Client: Which surface of the target does the binder cover?

Consultant: The target is an HTH LytTR-type domain-containing protein from Bacteroidales, and the 77-residue minibinder covers its C-terminal helix and nearby strands and loops. All structures and binding outcomes here are computed, and none has been checked by experiment.

Client: These are the sequences.

Target: MRIALNANRIIRVFDSEDLIMVTVDVAKNNTCKVVIAGGREFSVHCSVSKLVERLEPQMGGRFFRITRDTCINIDYVHELSTDGELRLFDRSVNKLLPKLLILSRARILSLVDLLTKE

Starting binder: SDEDFEDELDGGGGRLSVAELLRLMVKQARRKLRRIRRRARSPEDYRRRARRLIEAFRRVLRGQEEPFRRFMEFLNQ

Co-folded model of the target and the binder:
Amino acid sequence: MRIALNANRIIRVFDSEDLIMVTVDVAKNNTCKVVIAGGREFSVHCSVSKLVERLEPQMGGRFFRITRDTCINIDYVHELSTDGELRLFDRSVNKLLPKLLILSRARILSLVDLLTKE
Amino acid sequence: SDEDFEDELDGGGGRLSVAELLRLMVKQARRKLRRIRRRARSPEDYRRRARRLIEAFRRVLRGQEEPFRRFMEFLNQ
């Protein structure tokens, strides 16, 4: 499914399967960083919750909120360590992304449930 | 809403121990295996689906031999 987002007066177009994650941009106020397969990133002036609400219907159940600050595409999950460290893999450039940390037991179990569906 | 999500985020004050996480995963695997047994069309169908489930848990555990071995030990108790 093709997605179009208005990002700072620029319309960003990408396929939903290429969306890797949305996370807080710590360098900018009220801004999300959107990470796309192929090493592409851009910013959106929006809260994480609002952007996730906009995107989730187009992701077909593949979008999973791991923390208040970050939502991921589960199709990019490479590994989940036993202490809650999560690594995503961008297969289009053959790279592991920086590790993410899930602190909530309930969120870890929900992610495991989702990753182990038949 | 963010308020509902905050309740889930406050579920643990520290990192899970390896043993605690593995026990939770085993509980989840047993629940899923019971569901497969109820729905399987034959003993072969059950074995095929159960194998796929175990493989999914192996992938979740980063392919690490020791955590997966412990998972299997707990599951088979």
């Amino acid at each position: 499914m093709r997605i179009a987002l208005n990002a700072n007066r620029i319309i960003r177009v990408f396929d939903s399967e290429d969306l890797i994650m949305v996370t807080v941009d710590v360098a900018k106020n009220n801004t999300c960083k959107v990470v796309i397969a192929g090493g592409r990133e851009f910013s959106v002036h929006c809260s994480v919750s609002k952007l996730v609400e906009r995107l989730e219907p187009q992701m077909g159940g593949r979008f999973f909120r791991i923390t208040r600050d970050t939502c991921i595409n589960i199709d990019y999950v490479h590994e989940l360590s036993t202490d809650g460290e999560l690594r995503l893999f961008d297969r289009s450039v053959n790279k592991l992304l920086p590790k993410l940390l899930i602190l909530s037991r309930a969120r870890i179990l929900s992610l495991v449930d989702l990753l182990t569906k038949e | 809403s963010d308020e509902d999500f905050e309740d889930e985020l406050d579920g643990g004050g520290g990192r899970l121990s390896v043993a605690e996480l593995l026990r939770l995963m085993v509980k989840q695997a047993r629940r899923k295996l019971r569901r497969i047994r109820r729905r399987a069309r034959s003993p072969e169908d059950y074995r095929r689906r159960a194998r796929r489930l175990i493989e999914a848990f192996r992938r979740v555990l980063r392919g690490q031999e020791e955590p997966f071995r412990r998972f299997m030990e707990f599951l088979n108790q």

Each trial alters the best binder so far, the parent. What happens with p.Leu24Phe and p.Met25Ile in helix 1?

Consultant: Leu24 rests on target Leu109, and Met25 grazes target Val112. Computed binding goes down sharply, and the parent stays. The model cannot place this variant reliably, so its contacts are unknown. A rigid ring beside a beta-branched side chain may fit poorly against the target helix.

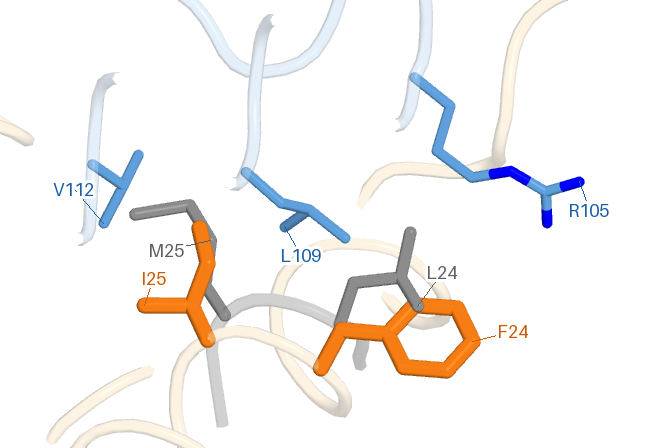
Swaps p.Leu24Phe and p.Met25Ile near target Arg105, Leu109 and Val112, with old side chains gray, new ones orange and target residues blue. Only one of the repeated predictions is pictured each time, with dashes for its possible hydrogen bonds; the text counts only contacts that most of the models share.

Client: What about p.Ile36Trp in helix 1 with p.Arg49His in helix 2?

Consultant: Both positions meet target Glu118, Ile36 by packing and Arg49 through a salt bridge. The pair is computed to be unfavorable and is dropped. Trp36 still touches Glu118, but the shorter, mostly neutral His49 offers only a hydrogen bond. Losing the charge pairing may be the cost, though tryptophan could share the blame.

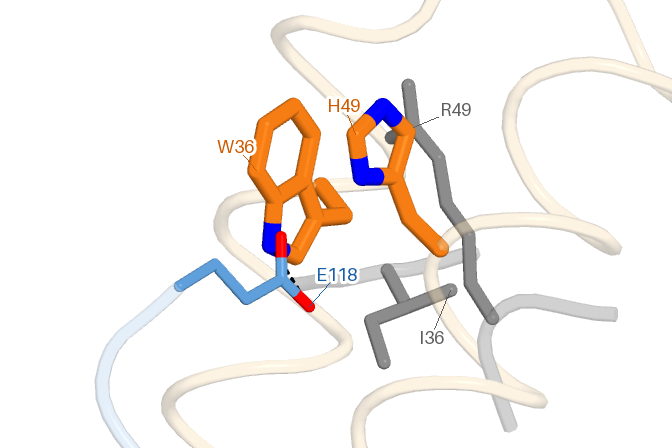
Swaps p.Ile36Trp and p.Arg49His beside target Glu118.

Client: And p.Pro67Ala in helix 3?

Consultant: Pro67 lies against target Thr82. The variant is more likely to bind, by the model, and becomes the parent. Ala67 hardly reaches Thr82, while binder Asp2 gains contacts with target Val48 and Ser49, and binder Glu6 loses its salt bridge to target Arg68. Alanine may simply suit the helix better.

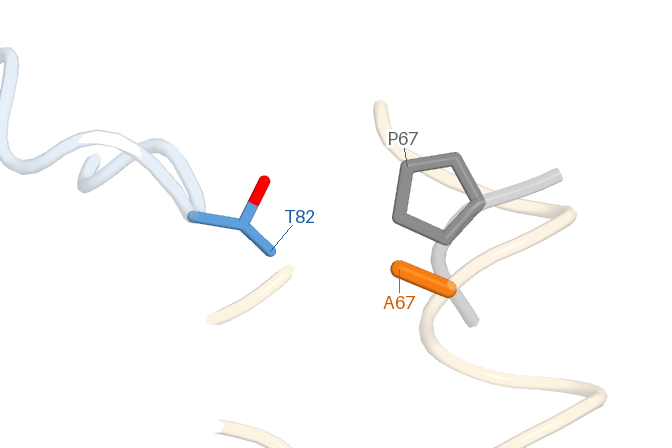
Swap p.Pro67Ala beside target Thr82.

Client: How does p.Glu3Asp fare in the N-terminal loop?

Consultant: Glu3 only brushes target Arg68. Computed binding holds level, so the parent stays. Asp3 keeps the charge but has no lasting contact, suggesting that the original one matters little.

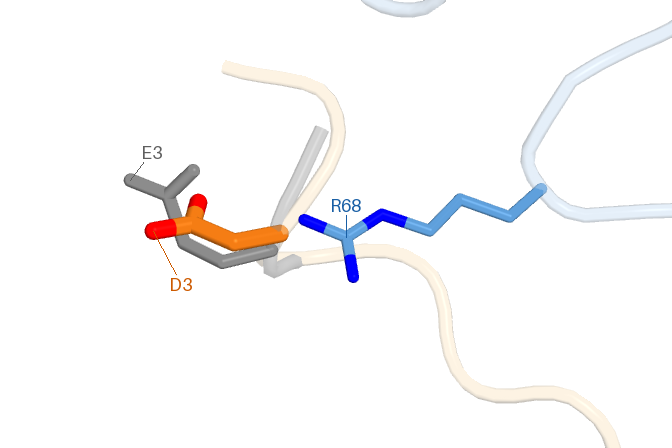
Swap p.Glu3Asp near target Arg68.

Client: What does p.Leu24Arg do?

Consultant: In this parent, Leu24 touches target Arg105 and Leu109. The swap is computed to be neutral and is not kept. Arg24 still meets Leu109, as binder Leu21 now does too. Arginine's flexible hydrocarbon stem can probably stand in for leucine.

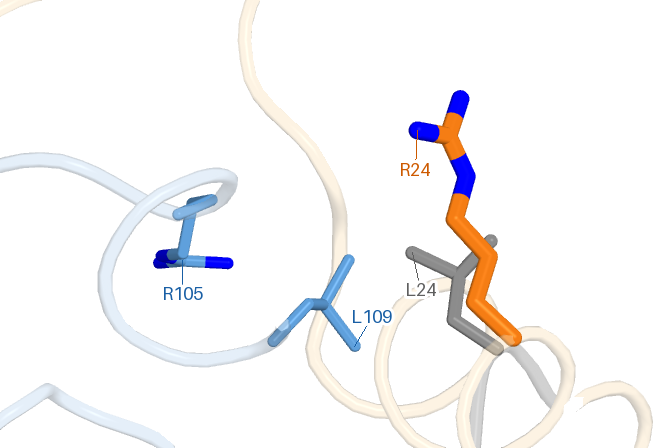
Swap p.Leu24Arg with target Arg105 and Leu109.

Client: Suppose we combine p.Glu8Pro in the loop and p.Pro43Glu in helix 2.

Consultant: Glu8 skims target Ser104, and Pro43 has no stable partner on the target. By the model, binding is about as likely as before, and the parent stands. Pro8 just reaches target Arg107 and Glu43 stays clear, so both positions seem peripheral.

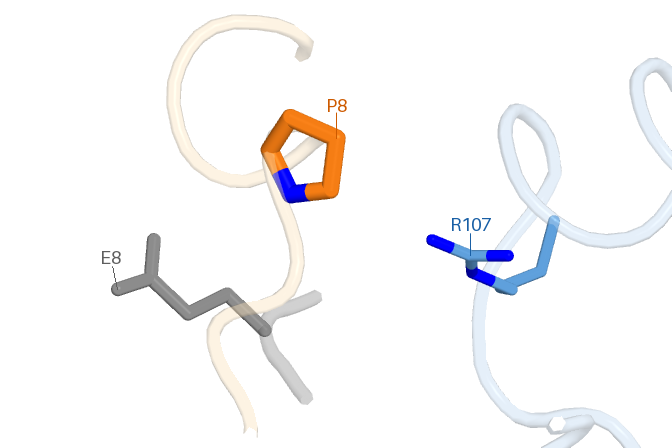
Swap p.Glu8Pro near target Arg107, with the old binder laid onto the new pose.

Client: What about a larger ring in the loop, p.Phe5Trp?

Consultant: Phe5 sits against target Arg65, Thr67 and Arg68. Computed binding is essentially unchanged, as is the parent. Trp5 covers the same residues. Aromatic rings can stack on arginine, but the extra area apparently adds nothing.

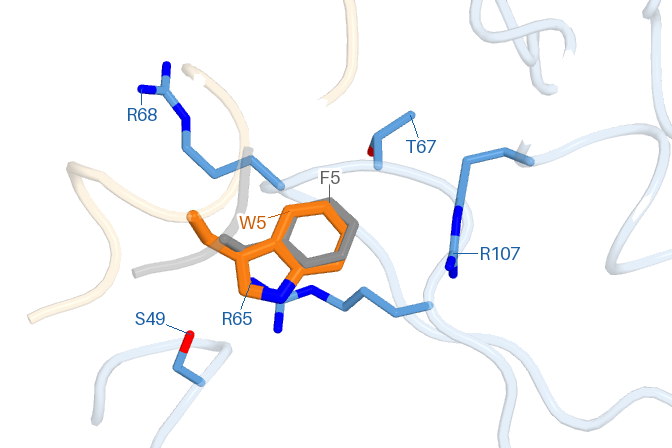
Swap p.Phe5Trp among target Ser49, Arg65, Thr67, Arg68 and Arg107.

Client: And p.Phe5Gln with p.Asp7Glu?

Consultant: Phe5 has that same patch, while Asp7 lightly touches target Thr67, Arg68 and Ser104. The pair comes out neutral in the computation and is set aside. Neither new side chain holds on to the target, but binder Leu9 settles against Arg65, Thr67 and Arg68, perhaps substituting for the ring.

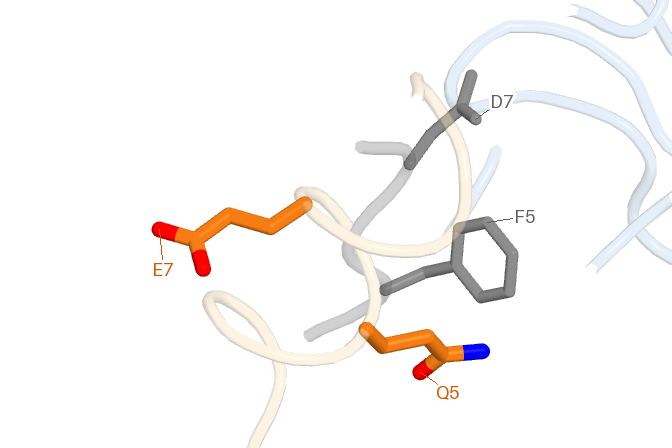
Swaps p.Phe5Gln and p.Asp7Glu, with the old binder laid onto the new pose and no target residue close enough to draw.

Client: What comes of p.Leu16Ala and p.Ser17Glu, early in helix 1?

Consultant: Leu16 leans on target Arg105, and Ser17 makes no steady contact. Computed binding goes up, and both swaps enter the parent. Neither new residue engages the target, but binder Leu21 gains target Ile108 and Leu109, and binder Gln64 hydrogen-bonds to target Thr82. Binder Asp2 lets go of target Ser49 and Arg65. The helix may seat better on the hydrophobic surface, though neither swap can be credited alone.

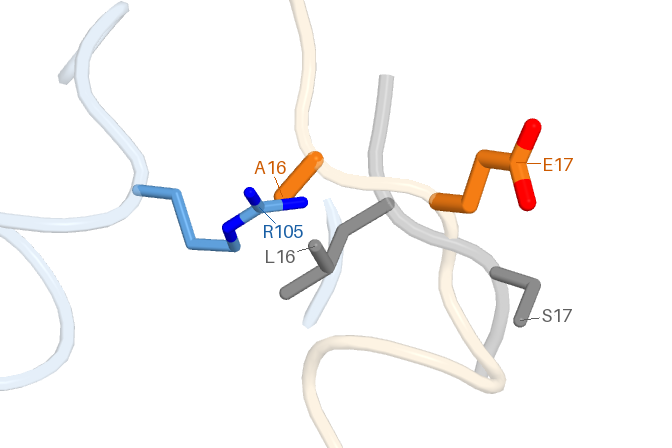
Swaps p.Leu16Ala and p.Ser17Glu near target Arg105.

Client: How about p.Gly63Asn, in the loop after helix 2?

Consultant: Gly63 has no regular contact with the target. The model finds binding neither more nor less likely, so glycine stays. Asn63 forms a hydrogen bond to target Glu79, which may gain little over bonding to water.

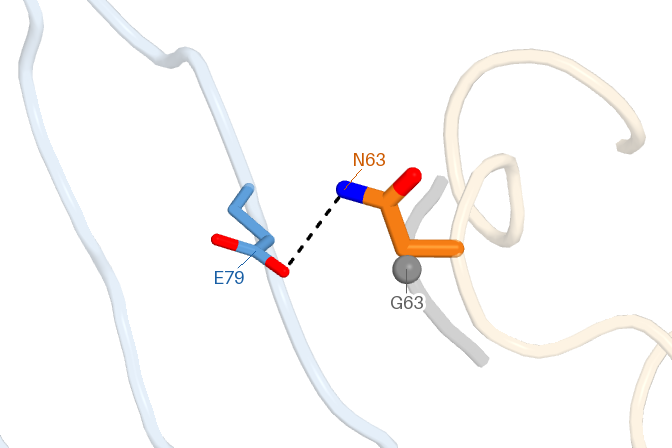
Swap p.Gly63Asn beside target Glu79.

Client: And p.Phe5Leu with p.Leu61Met in helix 2?

Consultant: Phe5 now touches target Arg65, Thr67, Arg68 and Arg107, while Leu61 grazes target Leu80 and Thr82. Computed binding stays about the same, and the parent is retained. Leu5 keeps only Arg107, and Met61 skims Leu80. Binder Glu8 picks up target Ser104, Ala106 and Arg107, so the loop may again be compensating.

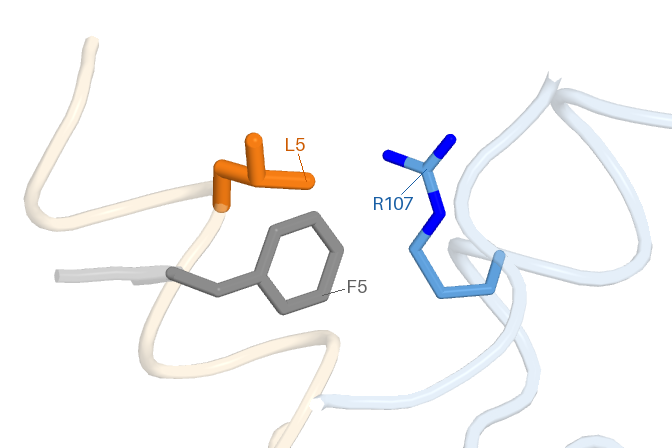
Swap p.Phe5Leu near target Arg107, with the old binder laid onto the new pose.

Client: What is the effect of p.Leu53Phe in helix 2?

Consultant: Leu53 makes only glancing contact with target Thr116. The variant is far less likely to bind, by the model, and is discarded. Phe53 presses more fully on Thr116, while binder Gln64 loses a hydrogen bond to target Thr82. The ring may crowd the binder's helices or shift their seating, but the contacts alone don't explain so large a loss.

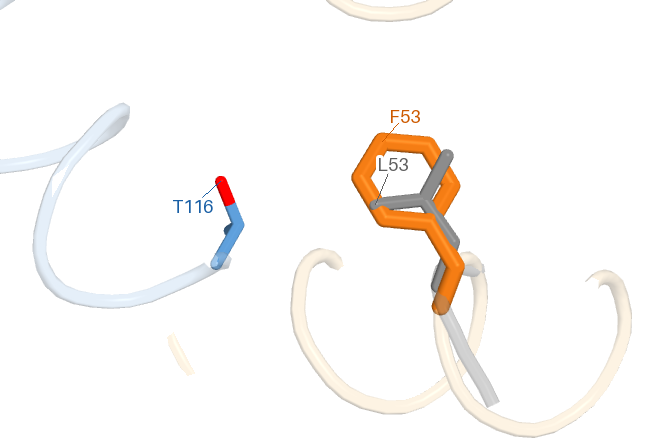
Swap p.Leu53Phe beside target Thr116.

Client: What if p.Asp7Asn and p.Glu8Ala remove charge from the loop?

Consultant: Asp7 has no firm contact here, and Glu8 brushes target Leu103. The change is computed to be neutral, leaving the parent in place. Neither replacement engages the target, so these charges look dispensable.

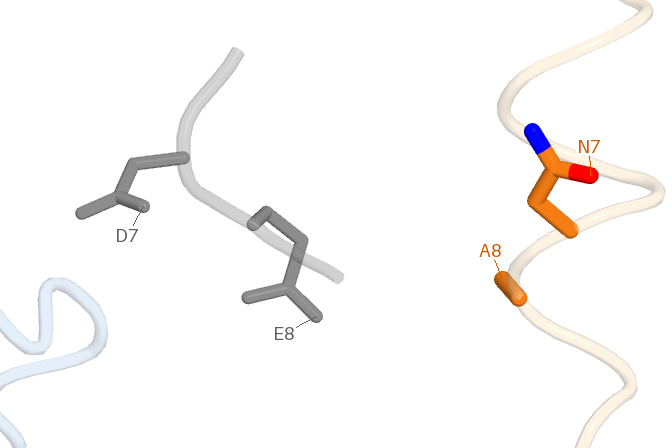
Swaps p.Asp7Asn and p.Glu8Ala, with the old binder laid onto the new pose and no target residue close enough to draw.

Client: And the loop swaps p.Asp2Lys and p.Gln64Ser?

Consultant: Asp2 is unengaged in this parent, while Gln64 touches target Ser81 and hydrogen-bonds to target Thr82. Computed binding hardly moves, and neither swap is kept. Both new residues lack steady contacts. Binder Glu6 regains its salt bridge to target Arg68, which might offset the loss.

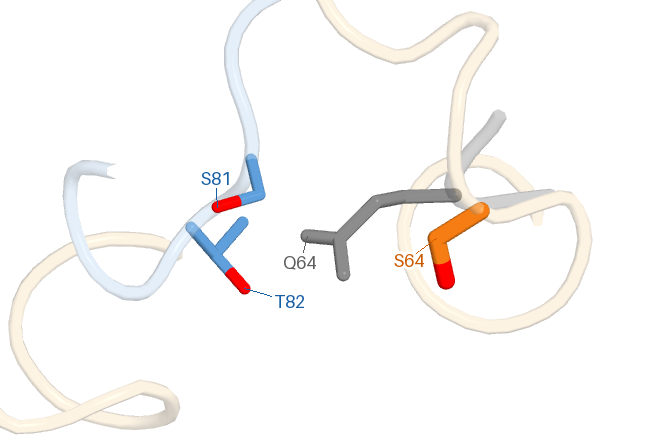
Swap p.Gln64Ser near target Ser81 and Thr82.

Client: How do p.Leu21Ile and p.Leu24Phe fare together?

Consultant: Leu21 spans target Thr82, Arg105, Ile108 and Leu109, and Leu24 meets the same Arg105 and Leu109. Computed binding goes down, so the leucines stay. Ile21 loses Ile108 and Leu109, and Phe24 keeps only Leu109. Isoleucine branches near the backbone and may not reach that hydrophobic patch. Phe24 also appears in the earlier unfavorable pair, but never alone, so its share is uncertain.

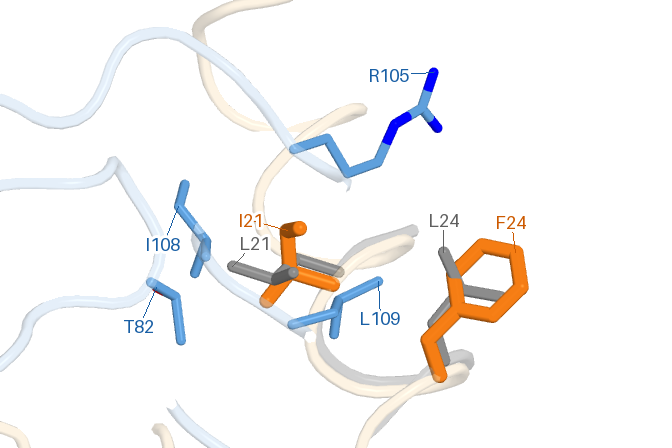
Swaps p.Leu21Ile and p.Leu24Phe with target Thr82, Arg105, Ile108 and Leu109.

Client: What about p.Asp7Glu by itself?

Consultant: Asp7 has no settled partner on the target. The variant is about as likely to bind, by the model, and the parent stands. Glu7 finds no partner either, despite its longer reach.

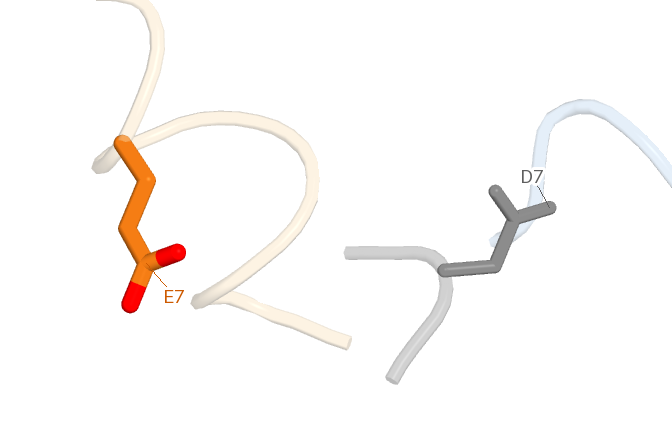
Swap p.Asp7Glu, with the old binder laid onto the new pose and no target residue close enough to draw.

Client: And p.Glu8Pro with p.Leu9Ala?

Consultant: Glu8 skims target Leu103, and loop residue Leu9 is now off the target. Computed binding is level, so the pair is left behind. Neither new residue makes lasting contact, consistent with a loosely held loop.

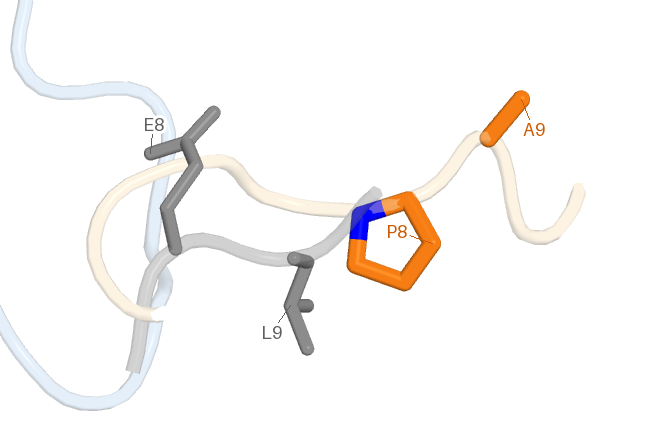
Swaps p.Glu8Pro and p.Leu9Ala, with the old binder laid onto the new pose and no target residue close enough to draw.

Client: What happens with p.Leu9Pro and, in helix 1, p.Val26Ala?

Consultant: Neither Leu9 nor Val26 touches the target consistently. The pair is computed to be favorable and joins the parent. Pro9 just grazes target Leu103, Ala26 stays clear, and binder Asp2 regains a hydrogen bond to target Ser49. These contacts explain little. Proline may restrain the loop, or alanine may steady the helix.

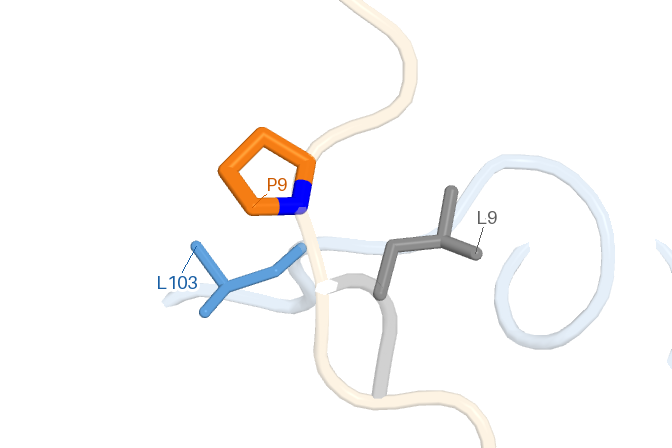
Swap p.Leu9Pro near target Leu103, with the old binder laid onto the new pose.

Client: Which design is best overall?

Consultant: That one, carrying p.Leu9Pro, p.Leu16Ala, p.Ser17Glu, p.Val26Ala and p.Pro67Ala. It is far more likely to bind than the start, by the model, and its interface is predicted with confidence.

Final binder: SDEDFEDEPDGGGGRAEVAELLRLMAKQARRKLRRIRRRARSPEDYRRRARRLIEAFRRVLRGQEEAFRRFMEFLNQ

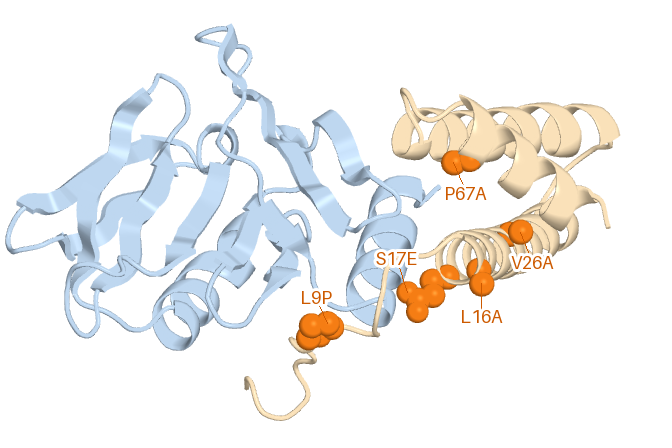
The whole final complex, with the target pale blue, the binder pale orange and side chains that differ from the start as orange spheres.

Client: So what does this target want from a binder?

Consultant: The predictions favor hydrophobic side chains along its C-terminal helix. Binder Leu21 covers target Thr82, Ile108 and Leu109, with binder Leu24 also on Leu109, where arginine is tolerated in its place. Binder Met25, Ala56, Phe57 and Val60 cover target Val112, Leu115 and Thr116.

Polar groups border that patch. Binder Gln28 hydrogen-bonds to the backbone of target Leu109, and binder Lys32 and Arg49 supply positive charge for target Asp113 and Glu118, respectively. Several of these positions are never varied, so their roles rest on the modeled contacts.

The binder's N-terminal loop accepts many side chains, and the computed gains come from swaps that make little direct contact, possibly by improving the binder's own shape. The predictions argue against phenylalanine at binder position 53, against Phe24 combined with Ile21 or Ile25, and against Trp36 combined with His49.